A loop phenylalanine lies at the heart of the site on WhiB, a transcriptional regulator from Actinomycetota and the target of this 94-residue minibinder. The structures and binding effects described here all come from computation, and none has been measured.

Target sequence: MQNWRDHAACRQEDPDLFFPIGTTGPAQVQAQQAKRVCGHCPVREQCLDWALETGQSIGIWGGTTETERRSLRRRARSRPRSG

Starting binder: DPPERFQGAMGRAADVASKYEAGTATRGDVREFVSAAREIIELAAHPEENGLDPEVARNKLRWLLRVARVLYARPRLRTPALREVRRELERALA

Modelled complex:
Amino acid sequence: MQNWRDHAACRQEDPDLFFPIGTTGPAQVQAQQAKRVCGHCPVREQCLDWALETGQSIGIWGGTTETERRSLRRRARSRPRSG
Amino acid sequence: DPPERFQGAMGRAADVASKYEAGTATRGDVREFVSAAREIIELAAHPEENGLDPEVARNKLRWLLRVARVLYARPRLRTPALREVRRELERALA
């Protein structure tokens, strides 16, 4: 199910944009630029779901940082579900 | 489990990059980065057999190379092993 990547907006960009080194200063600016691209991506949700499932520890995926994905993953696992 | 090994090694490399950014990385952290990077190189050599997406694995190698270069630019973090793994990453991406 990898055909969603063919439609990703980030494929029009330098791949390194989505893999900043660090979390502050220039890396934070780079992350915001990557998030802007993801904000217009038609497959953003599929990208995010894949990143959560695979446990990506670096990079901007589906408009999210690793810290944000860690929070999202924790919330999903701790919510009880009936049916 | 190759996907878990890959993500674990990426996490160890990410931790070293964070210490570098904070100015607290040591040569011990460089050794950890080298160890993690070599495991990632091994797994990324056969991505489909190891349950990895080839494009994603290649982007992770590119990130590792960029980190290796910034570590090597700091004289107090420069080691022969770091130079070697930088060359290994360059070869893997050639």
């Amino acid at each position: 199910m990898q055909n969603w990547r063919d439609h990703a907006a980030c494929r029009q960009e330098d791949p390194d944009l989505f893999f900043p080194i660090g979390t502050t200063g220039p890396a934070q600016v780079q992350a915001q630029q990557a998030k802007r691209v993801c904000g217009h991506c038609p497959v953003r949700e599929q990208c995010l779901d894949w990143a959560l499932e695979t446990g990506q520890s670096i990079g901007i995926w589906g408009g999210t940082t690793e810290t944000e994905r860690r929070s999202l993953r924790r919330r999903a696992r701790s919510r009880p579900r009936s049916g | 489990d190759p996907p878990e090994r890959f993500q674990g090694a990426m996490g160890r490399a990410a931790d070293v990059a964070s210490k570098y950014e904070a100015g607290t990385a040591t040569r011990g952290d460089v050794r950890e980065f080298v160890s993690a990077a070599r495991e990632i190189i091994e797994l990324a050599a056969h991505p489909e057999e190891n349950g990895l997406d080839p494009e994603v694995a290649r982007n992770k190698l590119r990130w590792l190379l960029r980190v290796a270069r910034v570590l090597y630019a700091r004289p107090r973090l420069r080691t022969p092993a770091l130079r070697e793994v930088r060359r290994e990453l360059e070869r893997a991406l050639a």

That phenylalanine, target F19, meets binder helix 3, as do target I21 and I58. Binder helix 1 reaches the target's G22–T24 loop at one end of the site and T54 and I58 at the other.

## Variant 1: W63F

Replacing binder W63 in helix 3 with phenylalanine is expected to hurt. The tryptophan rests against target F19 and I58 and hydrogen-bonds to the backbone of P20, whereas the variant cannot be placed reliably on the target. Phenylalanine is smaller and lacks the indole NH, so it probably gives up both surface coverage and a polar anchor.

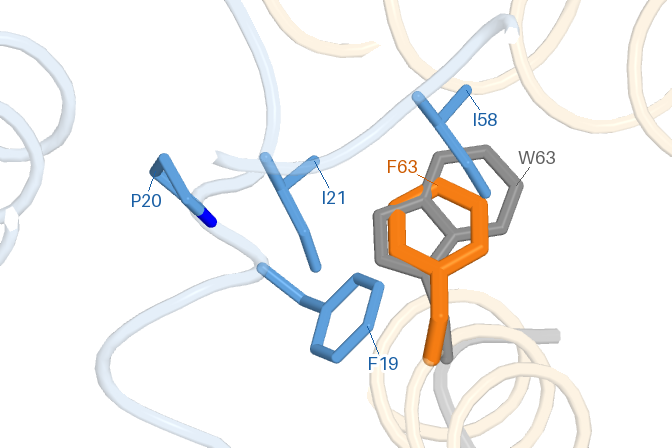
W63F, with the old side chain in gray, the new one in orange and target F19, P20, I21 and I58 in blue. Each close-up shows one of several predicted models, with close polar atoms joined by dashes; the text goes by what most predictions agree on, which may be fewer bonds.

## Variant 2: E21V

E21V, in binder helix 1, underperforms in silico. The glutamate lies against target G22 and hydrogen-bonds to the backbone of T23 and T24, as well as to the T24 side chain. With valine, no dependable binding mode emerges. A carboxylate suits a loop offering backbone NH groups and a hydroxyl, and valine cannot accept their hydrogen bonds.

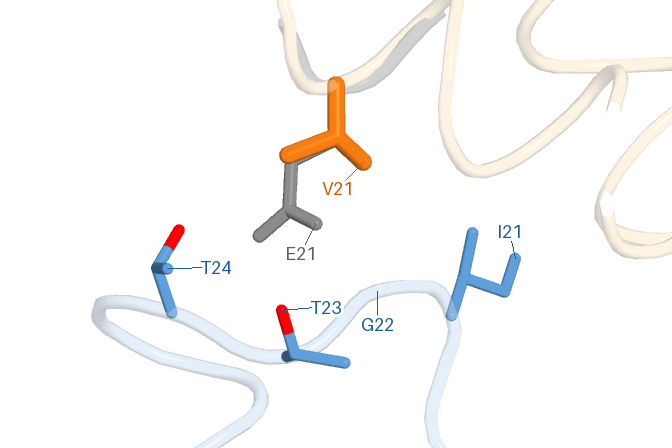
E21V laid onto the earlier design's pose, beside target I21, G22, T23 and T24.

## Variant 3: R62Y

Tyrosine in place of binder R62, in helix 3, is expected to hurt. The arginine forms a salt bridge with target D16, and the variant's placement is uncertain. A bulky, rigid ring may fit poorly beside this aspartate.

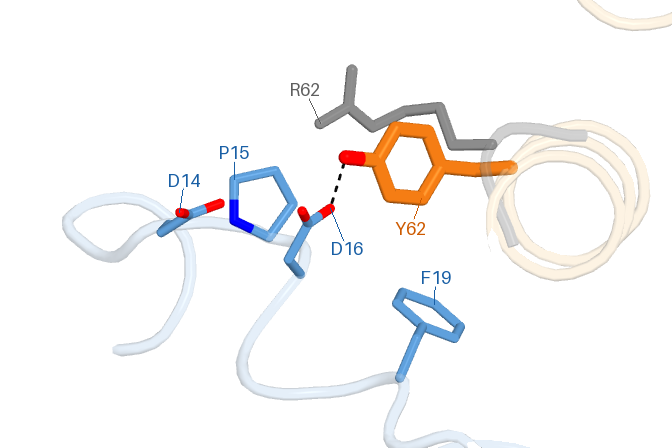
R62Y near target D14, P15, D16 and F19.

## Variant 4: R66L

The helix 3 mutation R66L underperforms in silico. Binder R66 lies along target D16 and I21 while hydrogen-bonding to the F19 backbone. The leucine variant yields no trustworthy complex, which suggests that hydrocarbon alone cannot replace arginine's reach and polar tip.

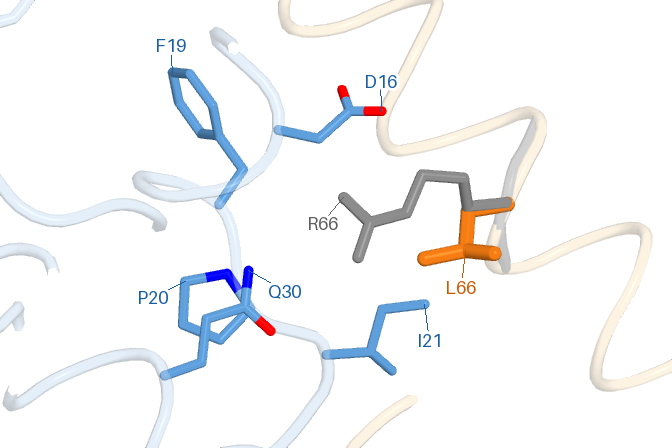
R66L superimposed on the earlier design's pose, with target D16, F19, P20, I21 and Q30.

## Variant 5: Q7Y

Q7Y, in binder helix 1, makes little difference in silico. The glutamine hydrogen-bonds to the backbone of target T54, while the tyrosine leans on Q56 instead. One contact seems to offset the other, and the starting binder remains the best design so far.

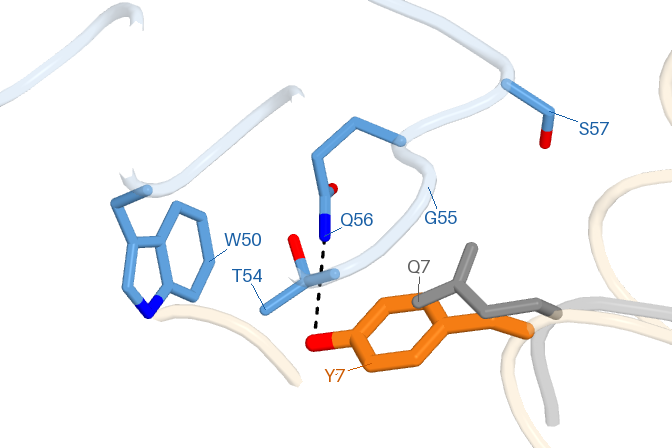
Q7Y beside target W50, T54, G55, Q56 and S57.

## Variant 6: R62N

Asparagine at binder position 62 is expected to neither help nor hurt. The salt bridge to target D16 becomes a hydrogen bond to the same residue. Positive charge therefore looks dispensable here, and tyrosine's problem is more likely its shape. R62 stays.

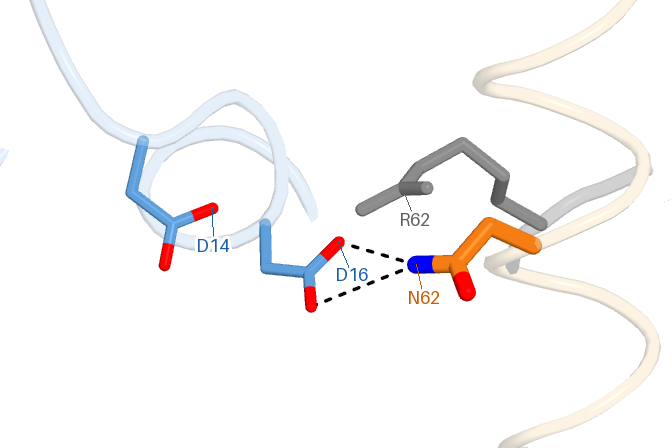
R62N with target D14 and D16.

## Variant 7: R66I

With R66I, the binder underperforms in silico. Arginine's contacts with target D16, I21 and the F19 backbone give way to a poorly defined complex. Isoleucine branches differently from leucine, but it is likewise short and has no side-chain donor for a backbone carbonyl.

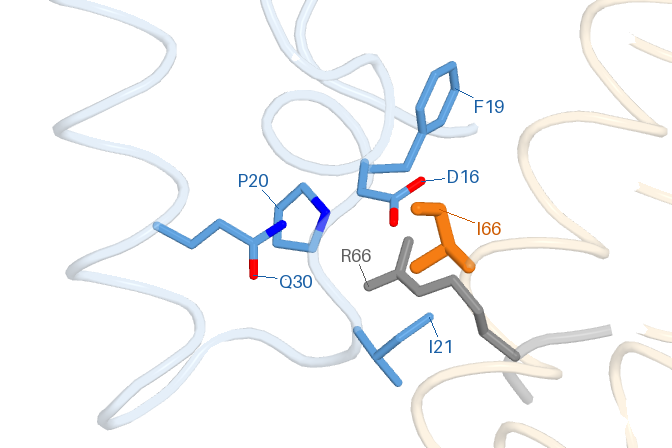
R66I among target D16, F19, P20, I21 and Q30.

## Variant 8: E21K

Reversing the charge of binder E21 with E21K is expected to hurt. Glutamate holds target T23 and T24 through hydrogen bonds, while the lysine variant finds no convincing position. Lysine presumably presents a donor to a loop that needs an acceptor.

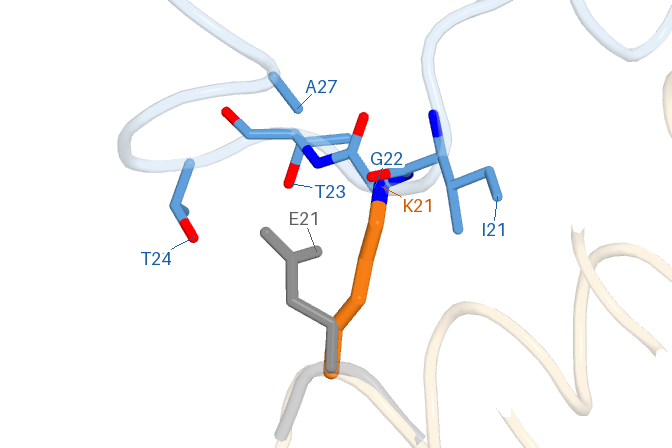
E21K laid onto the earlier design's pose, near target I21, G22, T23, T24 and A27.

## Variant 9: R66K

The binder mutation R66K underperforms in silico. Lysine keeps the positive charge, yet the variant has no reliable docking geometry. The arginine's fit against target D16, I21 and the F19 backbone probably depends on its flat, donor-rich guanidinium group. The starting binder is still the best design so far.

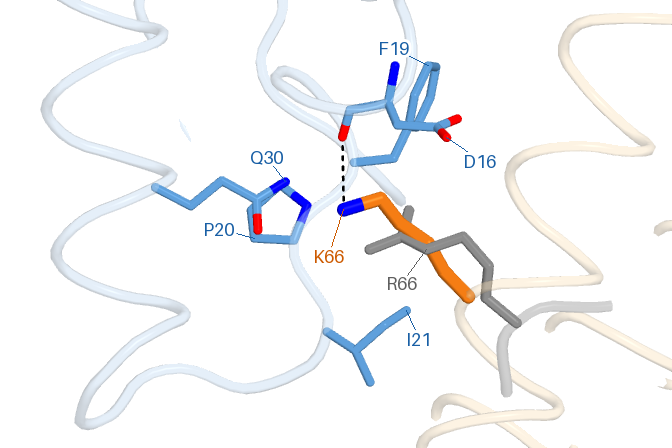
R66K with target D16, F19, P20, I21 and Q30.

## Variant 10: M10L

M10L, in binder helix 1, outperforms the starting design in silico and is carried forward. Methionine sits against target I58, whereas leucine only grazes S57 and I58. Nearby, however, binder Q7 gains contact with target G55 and Q56, and its backbone hydrogen-bonds to S57. The shorter side chain may let this end of the helix settle closer to the loop.

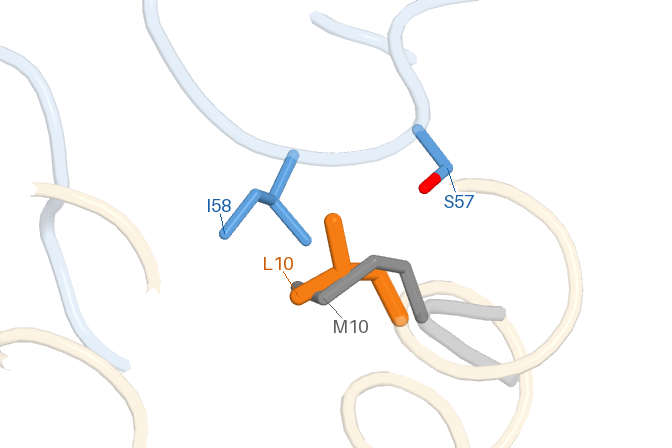
M10L next to target S57 and I58.

## Variant 11: A17V

Adding A17V in binder helix 1 is expected to help greatly. Alanine hardly reaches target I21, but valine fits against it. Binder R66 and V67 already touch that isoleucine from helix 3, so the added methyl groups plausibly bury more of its nonpolar surface. The best design so far now carries M10L and A17V.

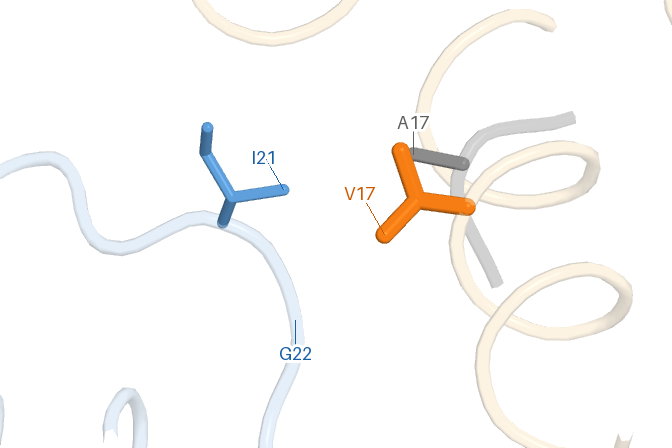
A17V beside target I21 and G22.

## Variant 12: K60Q

The helix 3 variant K60Q outperforms the best design so far in silico and replaces it. Like the lysine, binder Q60 rests on target F19 and I58 and hydrogen-bonds to Q56. Elsewhere, binder Q7 gains a hydrogen bond to target Q56, and binder L10 closes onto I58. A neutral amide may be cheaper than a charge to bury beside these hydrophobic residues.

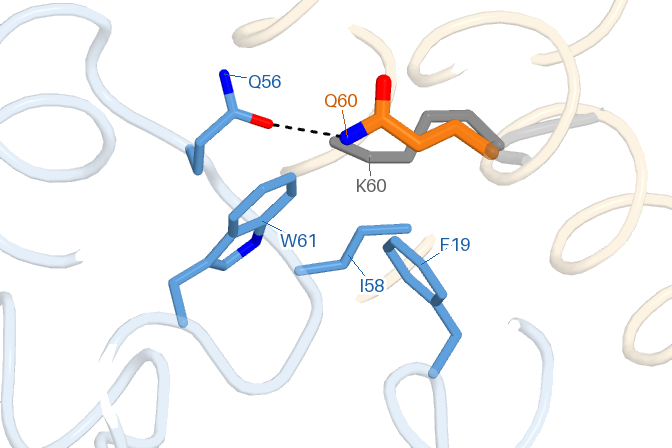
K60Q among target F19, Q56, I58 and W61.

## Variant 13: V67T

Threonine at binder V67, in helix 3, comes out about even in silico and is not kept. Valine is in close contact with target I21, while the similarly shaped threonine just brushes it. Some loosening of this contact appears tolerable.

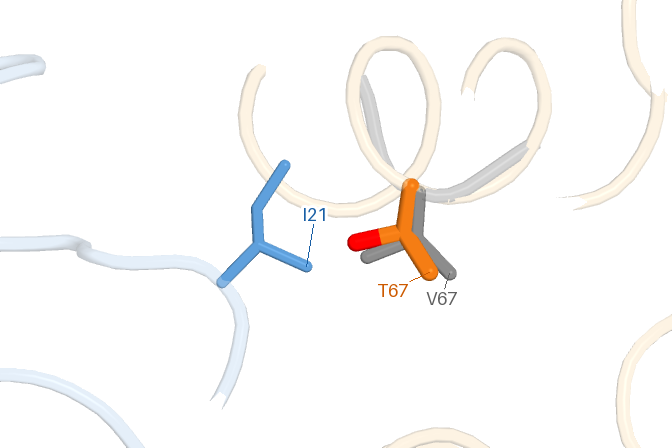
V67T beside target I21.

## Variant 14: V67R

V67R is expected to hurt badly. The binder's compact valine fits against target I21, but with arginine the complex is no longer well defined. Given that threonine is tolerated, the likely cause is a long, charged side chain crowding a nonpolar patch.

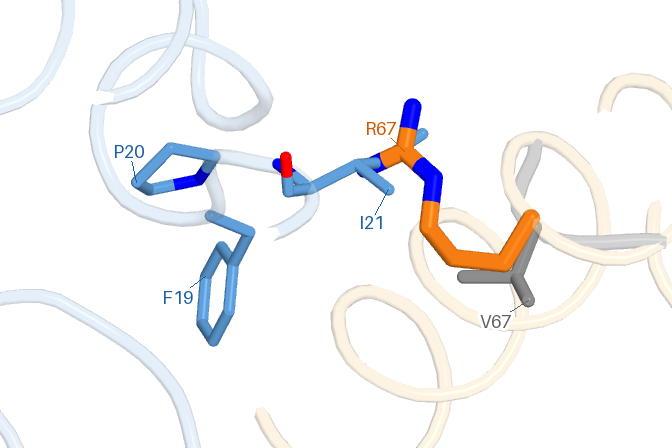
V67R superimposed on the earlier design's pose, with target F19, P20 and I21.

## Variant 15: I40A

I40A, in binder helix 2, leaves the computed outcome essentially unchanged. Neither side chain makes lasting contact with the target, which is consistent with a position outside the interface. I40 is retained.

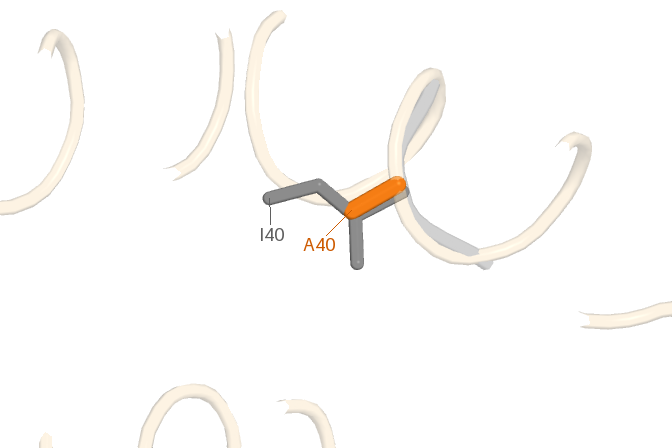
I40A, with no target residue close enough to be drawn.

## Variant 16: E55R

The charge reversal E55R, in binder helix 3, is expected to be roughly neutral. A salt bridge with target R11 is replaced by like charges sitting close together, so the contacts do not explain the result. Solvent may screen the pair. E55 stays.

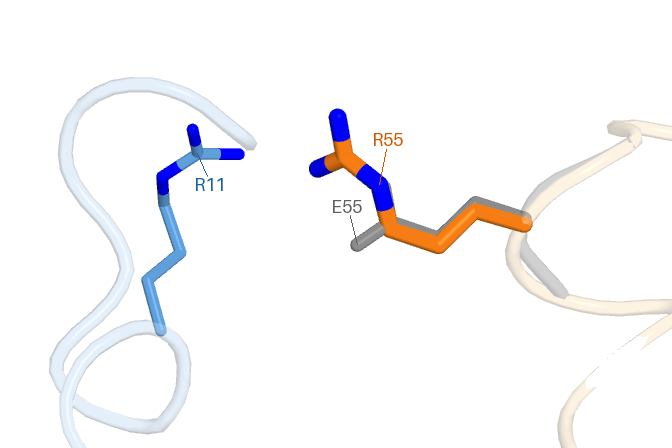
E55R near target R11.

## Variant 17: Q60R

Q60R underperforms in silico by a wide margin. Arginine keeps the glutamine's contacts with target F19 and I58 and its hydrogen bond to Q56. The losses lie elsewhere: binder L10 leaves target I58, and binder D53 and E55 lose their salt bridges to target R5 and R11, respectively. A large cation here may shift the whole binder, in line with glutamine's advantage over lysine.

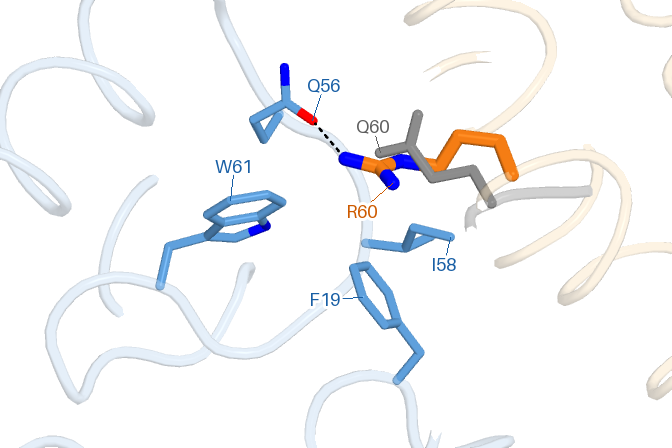
Q60R among target F19, Q56, I58 and W61.

## Variant 18: E21Y

Tyrosine at binder E21 is expected to hurt. The glutamate touches target G22 and T24 and hydrogen-bonds to T23 and T24, while the ring lies against target I21 and G22 without those bonds. Together with the valine and lysine variants, this points to hydrogen bonding as the main contribution of E21.

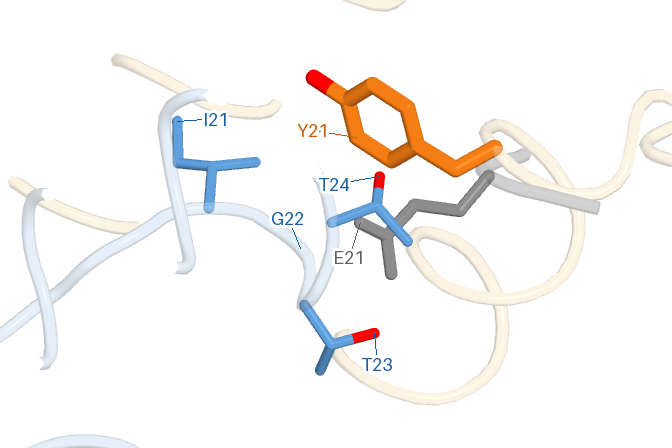
E21Y beside target I21, G22, T23 and T24.

## Variant 19: W63M

With W63M, the binder underperforms severely in silico. Tryptophan spans target F19 and I58 and bonds to the P20 backbone, whereas the methionine variant cannot be positioned with confidence. As with phenylalanine, hydrophobicity seems insufficient without the indole's breadth and NH donor.

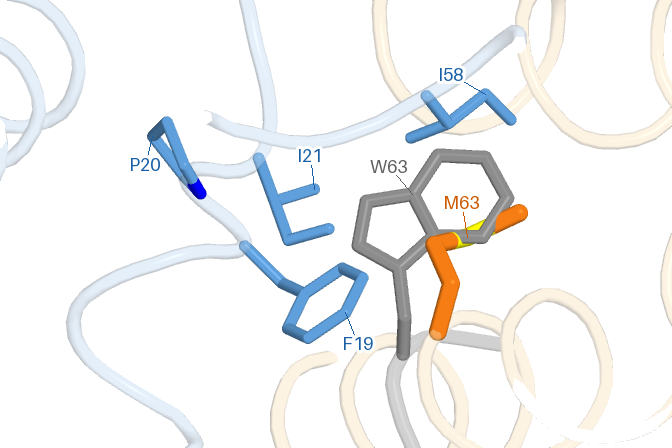
W63M with target F19, P20, I21 and I58.

## The best design overall

The best design combines M10L, A17V and K60Q. It far outperforms the starting binder in silico, and its interface is predicted with confidence.

Final binder: DPPERFQGALGRAADVVSKYEAGTATRGDVREFVSAAREIIELAAHPEENGLDPEVARNQLRWLLRVARVLYARPRLRTPALREVRRELERALA

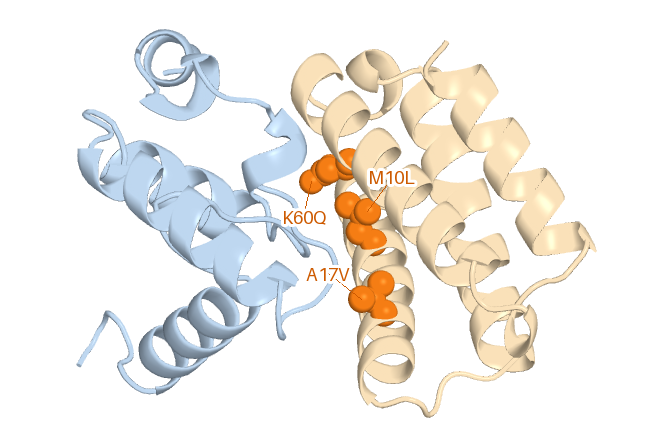
The whole final complex, with the target in pale blue, the binder in pale orange and the side chains changed by M10L, A17V and K60Q as orange spheres.

## What WhiB wants from a binder

The predictions favor a binder that covers target F19, I21 and I58 while hydrogen-bonding to the backbone of the F19–T24 loop. Binder W63 supplies a broad ring and a donor for P20, R66 reaches the F19 backbone, and E21 accepts bonds from T23 and T24. Every replacement tried at these positions is expected to hurt, including the conservative W63F and R66K.

Around these anchors, the predictions favor valine at binder position 17 and a compact residue at 67, both facing target I21. Near target I58, they favor leucine at 10 and neutral glutamine at 60. There is more latitude at binder positions 7, 55 and 62, where Q7Y, E55R and R62N change little. The choices to avoid are long cations at 60 or 67, tyrosine at 62, and side chains that give up the anchors' hydrogen bonds to the target backbone.